# Side-chain edits in a minibinder for a *Sphingomonas* glycosyl transferase

## The starting design

The starting design was a 63-residue minibinder, an extended N-terminal loop followed by two helices, modelled against a *Sphingomonas* glycosyl transferase, or possibly one domain of it.

Target sequence: MSDRGYVGQAMIAASQLAAQPDVVAIADIIIYLIDIPDEEQAAIQAALGGARFNFRFLDSRRFIPDSVDRLPDLHCPSSTLGRLAVEAEIPAQYETVIYIDGDVQIVGPVAPLIAHDCPPGTLLAGADRLDNGGRYANPQSYLKGIGIDRVADYFNAGVMMAQREAWRTFTTQALRFLAENPERCKHHDQSALNAVVGSQREMMHPRYNYSTWFRLADLDRSLGPRIVHFTGPVKPWNTTNGPWDPSHRQVYVDFLKDYPYFAKYLRIDSSRNIDPKYLTTSVRMRARRMAKAAKEAAEHRWQAVLLKRFLHRTFFTPRD

Starting binder sequence: PVGARPNPDISKEEFKLFMKLLKDMEEFYKDKYEKTDDKFDKSDDKFKSDQYSTFYEQYEPYL

The binder's loop ran along the target's His116, Glu202, Met203 and C-terminal tail, making backbone hydrogen bonds as it went. Its first helix laid hydrophobic side chains against the target's Leu306, Leu307, Phe310 and Leu311. Its second helix began with aspartates facing the target's Arg288, Arg289 and Lys292, then crossed a largely nonpolar surface around Trp213 and Leu219. Throughout, residues numbered above 100 belong to the target and the rest to the binder.

All structures and binding effects described here came from computation, not experiment. At each step, a script edited the current lead, meaning the best design so far, and the variant was compared with it.

## Step 1: V2I, R5E and Q51F

Together, V2I, R5E and Q51F were predicted to be severely damaging. In the starting design, Val2 had nestled among the target's Pro112, Leu113, His116 and Tyr208, Arg5 had formed a salt bridge with Glu202, and Gln51 had rested on Ala217 and Leu219. The variant could not be placed reliably on the target, so its new contacts were unknown and no single edit could be blamed. The starting design remained the current lead.

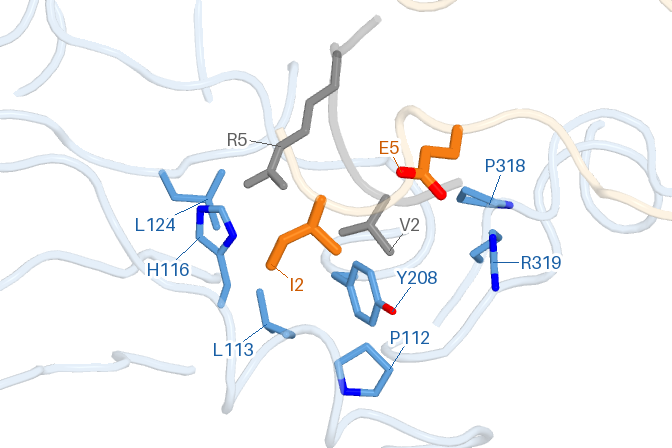
V2I and R5E near the target's Pro112, Leu113, His116 and Tyr208, with old side chains in gray, new ones in orange and target residues in blue. Throughout, dashed lines are the polar contacts of just the one model drawn; the discussion ignores those that don't recur across predictions.

## Step 2: I10M

The calculation strongly disfavored I10M, and it was dropped. Ile10, in the loop just before the first helix, had leaned against the target's Arg313. Methionine is also hydrophobic, but its longer, more flexible chain may have braced this junction less well. With no dependable pose for the variant, that remained a conjecture.

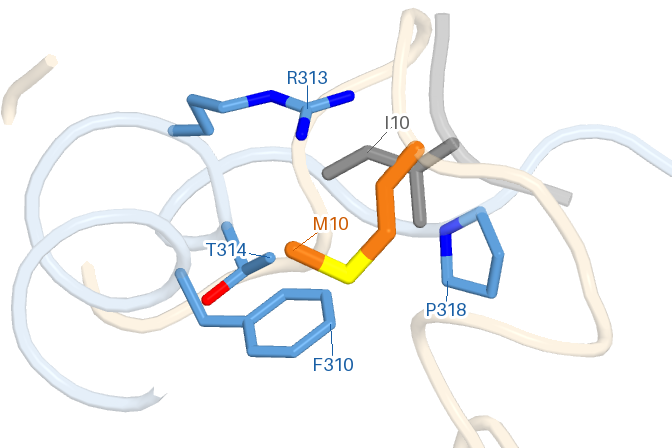
I10M, overlaid on the earlier pose, with the target's Phe310, Arg313 and Thr314.

## Step 3: R5E

On its own, R5E left the design much less likely to bind, by the model, and was discarded. Besides pairing with the target's Glu202, Arg5 had hydrogen-bonded to His116 and the backbone of Asp117. Glutamate cannot donate those bonds and would bring a negative charge toward Glu202. This charge reversal plausibly explained why no credible complex emerged.

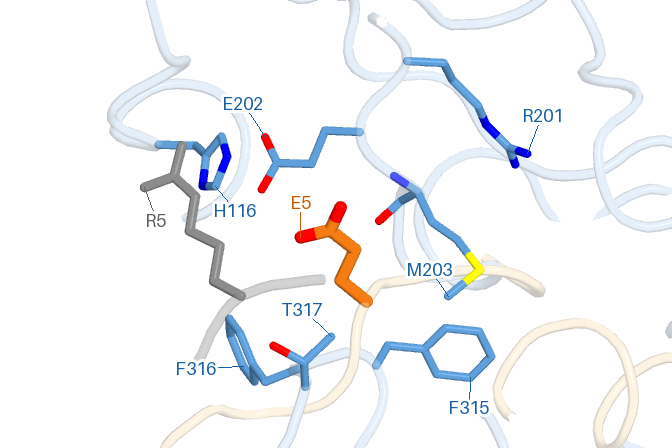
R5E, overlaid on the earlier pose, with the target's His116, Glu202 and Thr317.

## Step 4: R5H, I10V and F18I

The variant carrying R5H, I10V and F18I was far inferior by the score and was not kept. Its placement was too uncertain to yield contacts. Histidine at position 5 is shorter than arginine and mostly neutral, making it a poor partner for the target's Glu202. Valine offered less surface to Arg313, while isoleucine removed the ring that Phe18 had set against Leu307, Phe310 and Leu311. Any of these changes might have contributed.

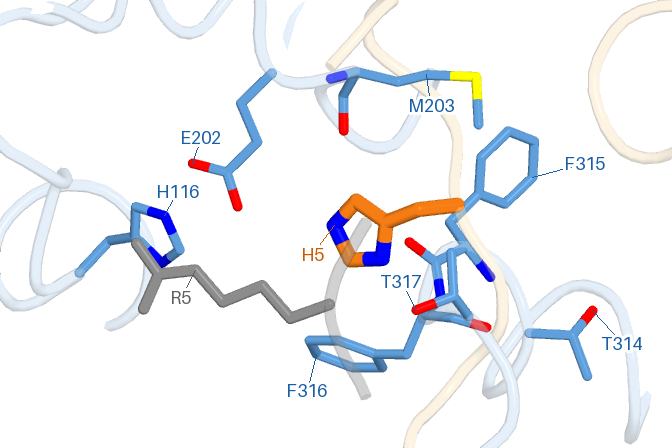
R5H, overlaid on the earlier pose, with the target's His116, Glu202 and Met203.

## Step 5: R5T, E14M and D45Q

With R5T, E14M and D45Q, the design was predicted to bind much more weakly, and the current lead stood. Threonine lacked the reach and charge of Arg5. Glu14 had touched the target's Phe310, and Asp45 had formed a salt bridge with Lys292, although it also lay near the like-charged Glu296. Again the model found no convincing arrangement. The edits could not be separated, but the result was consistent with a need for a long, positive side chain at position 5.

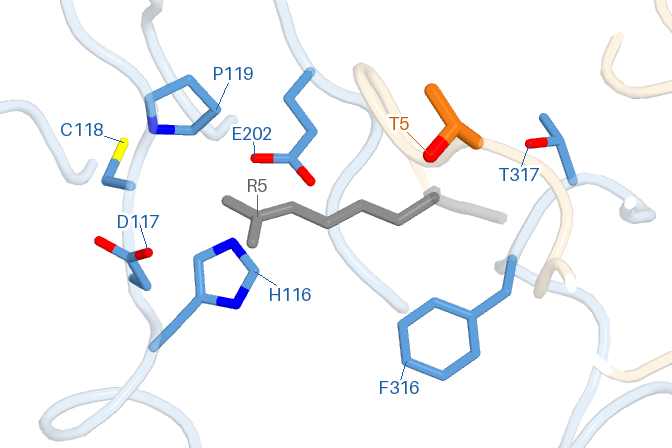
R5T, overlaid on the earlier pose, with the target's His116, Asp117, Pro119 and Glu202.

## Step 6: F40Y

F40Y was predicted to be highly damaging and was set aside. Phe40, at the start of the second helix, had lain against the target's Leu279 and Met285. Tyrosine adds only a hydroxyl, but burying that group without a hydrogen-bond partner is costly. This may have been the difficulty, though the variant gave no trustworthy pose in which to check.

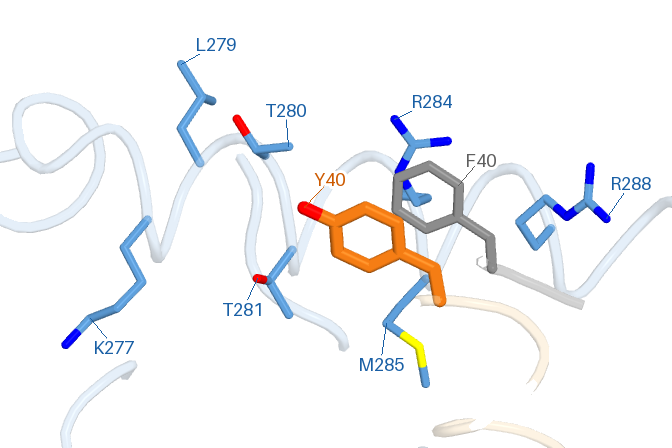
F40Y with the target's Lys277, Leu279, Met285 and Arg288.

## Step 7: V2I

Taken alone, V2I was heavily disfavored by the calculation and was rejected. Val2 had been surrounded by the target's Pro112, Leu113, His116 and Tyr208, with its backbone hydrogen-bonded to His205. The variant's position was unresolved, but one extra carbon could have crowded this site and disturbed the backbone pairing. Either V2I or R5E therefore sufficed to produce a loss like that of step 1, leaving the effect of Q51F unknown.

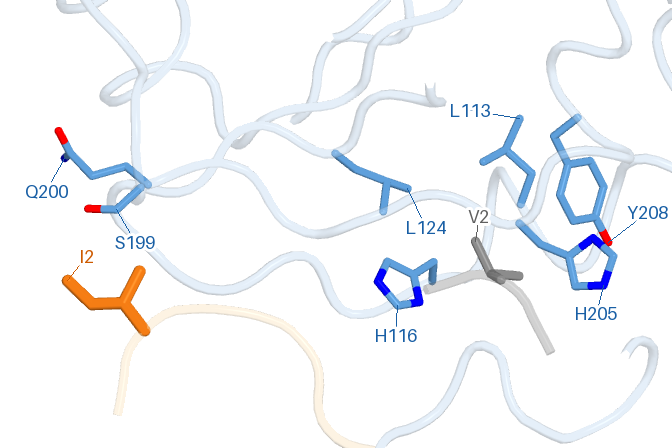
V2I, overlaid on the earlier pose, with the target's Leu113, His116, His205 and Tyr208.

## Step 8: Y52F

Y52F made binding far less likely, by the model, so the current lead was unchanged. Tyr52, in the second helix, had contacted the target's Leu307, a neighbor that should suit phenylalanine equally well. The lost hydroxyl had made no evident hydrogen bond to the target, and the variant could not be docked with confidence. The contacts did not explain this result.

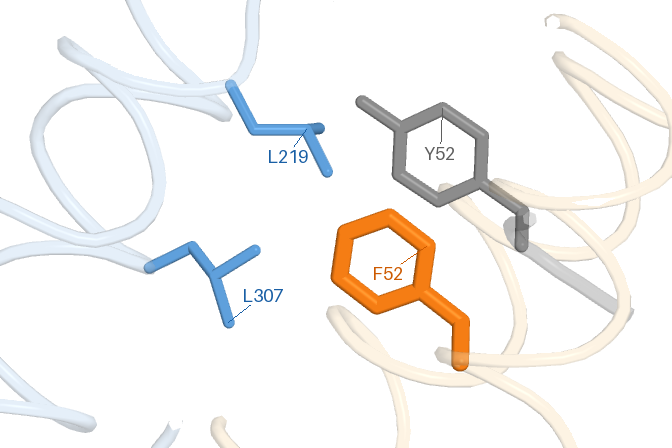
Y52F with the target's Leu219 and Leu307.

## Step 9: G3V, F47N and Q51F

The combination of G3V, F47N and Q51F was predicted to bind more tightly and became the current lead. Gly3 had only grazed the target, whereas Val3 rested against Glu202. Phe47 had contacted Arg129, Trp213, Leu216 and Ala217; the smaller Asn47 stayed against Arg129 and Leu216 and added a hydrogen bond to the arginine. Phe51 kept the glutamine's contacts with Ala217 and Leu219 and also reached Trp213 and Phe214.

In effect, an aromatic ring had moved one helical turn into a hydrophobic patch, leaving a polar group beside the target's Arg129. That exchange offered a reasonable explanation, although no edit could be credited individually. The loop also adjusted: Asn7 gained hydrogen bonds to the backbone of the target's tail, while Arg5 lost its hold on His116.

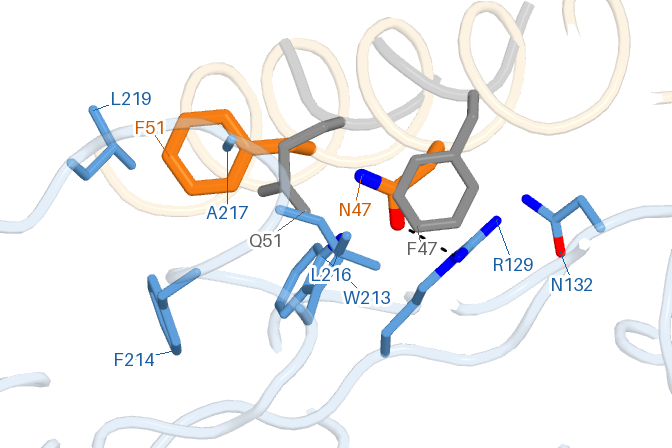
F47N and Q51F with the target's Arg129, Trp213, Phe214, Leu216, Ala217 and Leu219.

## Step 10: P1M

P1M proved markedly inferior by the score and was not retained. In the current lead, Pro1 had sat against the target's His205, Phe315, Phe316 and Asp320. A compact, rigid ring may have fitted there better than a flexible methionine, but the variant's binding mode was too ill-defined to confirm this.

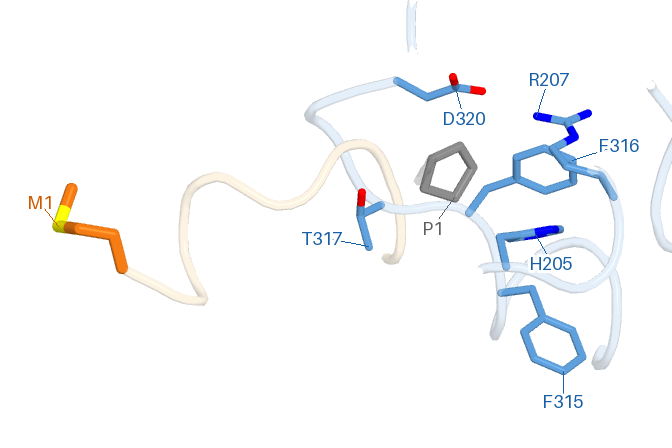
P1M, overlaid on the earlier pose, with the target's His205, Phe315, Phe316 and Asp320.

## Step 11: P61R

The calculation favored P61R, which was carried into the current lead. Neither side chain made much direct contact: Pro61 had brushed the target's Arg150, and Arg61 only skimmed Met203. Proline lacks the backbone amide hydrogen that a helix uses, so replacing it may have steadied the end of the second helix. Farther away, the binder's Pro6, Asn7 and Phe15 gained contacts with the target's Phe315, while other loop contacts disappeared. The local contacts alone did not account for the gain.

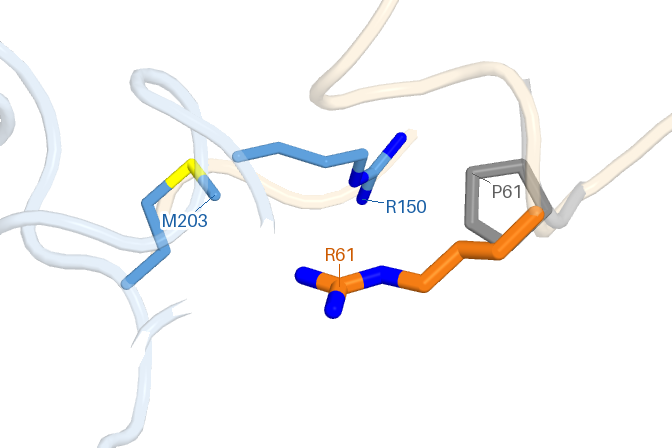
P61R with the target's Arg150 and Met203.

## Step 12: T54F

T54F was predicted to weaken binding greatly and was abandoned. Thr54 had sat against the target's Ala152 and Trp213. Phe54 kept both neighbors and reached Ala127, and Arg61 gained a salt bridge with Asp153. However, Arg61 also approached the like-charged Arg150, and the binder's Pro1, Phe28 and Lys32 lost contacts. The larger ring may have been accommodated at the expense of the overall fit.

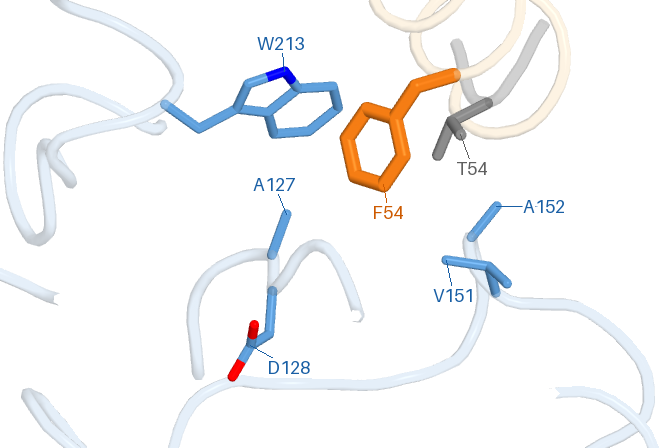
T54F with the target's Ala127, Ala152 and Trp213.

## Step 13: V3H, P6W and T54N

Introducing V3H, P6W and T54N made the design less likely to bind, by the model, and none of them was kept. His3 gave up the valine's contact with the target's Glu202 and lay only loosely near Pro119 and Pro120. Trp6 met Thr317 and Pro318, whereas the proline had met Phe315. Asn54 retained the threonine's neighbors, Ala152 and Trp213. The pose shifted, and Pro1 came away from His205, Phe316 and Thr317. This suggested a disturbed N-terminal loop, although a cost from T54N could not be excluded.

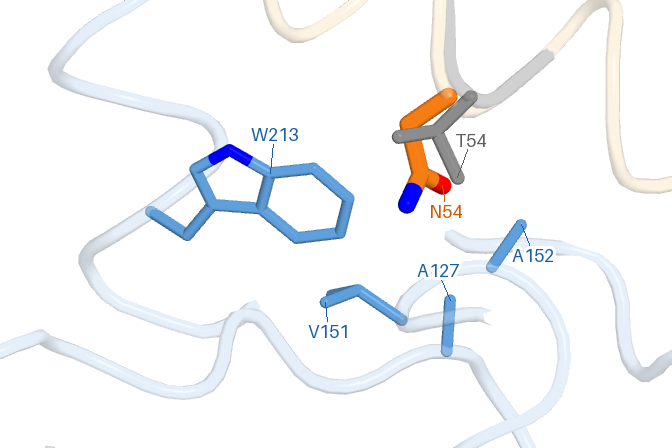
T54N with the target's Ala127, Val151, Ala152 and Trp213.

## Step 14: Q58W

Q58W was predicted to be highly advantageous and became the current lead. Gln58, near the end of the second helix, had touched the target's Ala152 and Met203. Trp58 preserved both contacts and extended across Arg201 and Glu202. Its broad indole ring probably covered this stretch of strand, including the nonpolar parts of the charged side chains, more fully than glutamine could. The binder's loop resettled too, with Val3 reaching Leu124 and Pro1 and Ala4 meeting Phe315, while the Phe315 contacts gained in step 11 were lost.

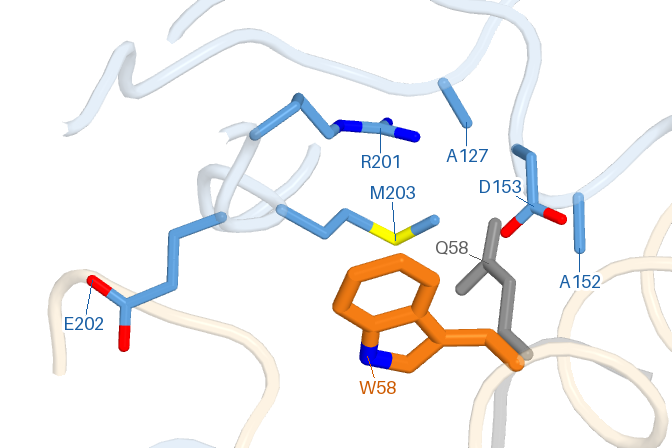
Q58W with the target's Ala152, Arg201, Glu202 and Met203.

## The resulting design

The best design overall carried G3V, F47N, Q51F, Q58W and P61R. It was predicted to bind much more tightly than the starting design, and its interface was modelled with confidence.

Final binder sequence: PVVARPNPDISKEEFKLFMKLLKDMEEFYKDKYEKTDDKFDKSDDKNKSDFYSTFYEWYERYL

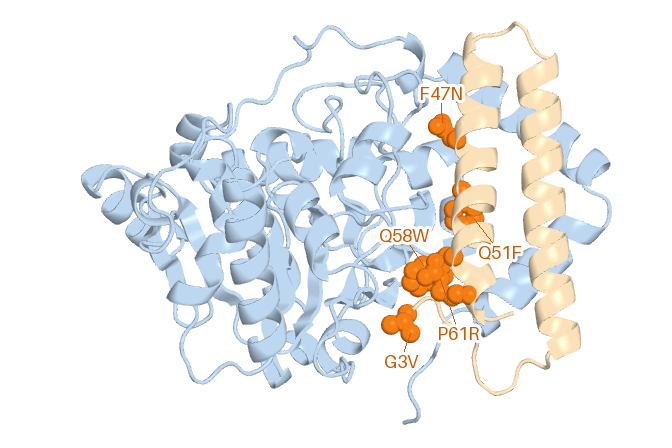
The whole final complex, with the target in pale blue, the binder in pale orange and side chains that differ from the start as orange spheres.

## What this target wants from a binder

The predictions favored an extended N-terminal loop that paired its backbone with the target's Met203, His205 and tail. They preferred proline at position 1, a compact valine at 2, a long positive side chain at 5 facing Glu202, and isoleucine at 10. In the first helix, Leu17, Phe18 and Leu21 covered the hydrophobic face around the target's Phe310, although none was tested alone.

Along the second helix, the calculation favored phenylalanine at 40, tyrosine at 52, a small threonine at 54 and, especially, tryptophan at 58 over the target's Arg201 to Met203. Arginine was preferred to proline at 61 and ultimately paired with Asp153. A polar residue at 47 beside Arg129 and an aromatic one at 51 beside Trp213 and Phe214 were supported only jointly, together with valine at 3. The binder's aspartates at 38, 41, 44 and 45 complemented the target's Arg288, Arg289 and Lys292, but their individual worth was not established.

The predictions argued against negative charge at position 5, longer side chains at 1, 2 and 10, a bulky ring at 54, and adding a hydroxyl at 40 or removing one at 52. Even conservative edits could be costly in the model, and added bulk helped in some places but not in others.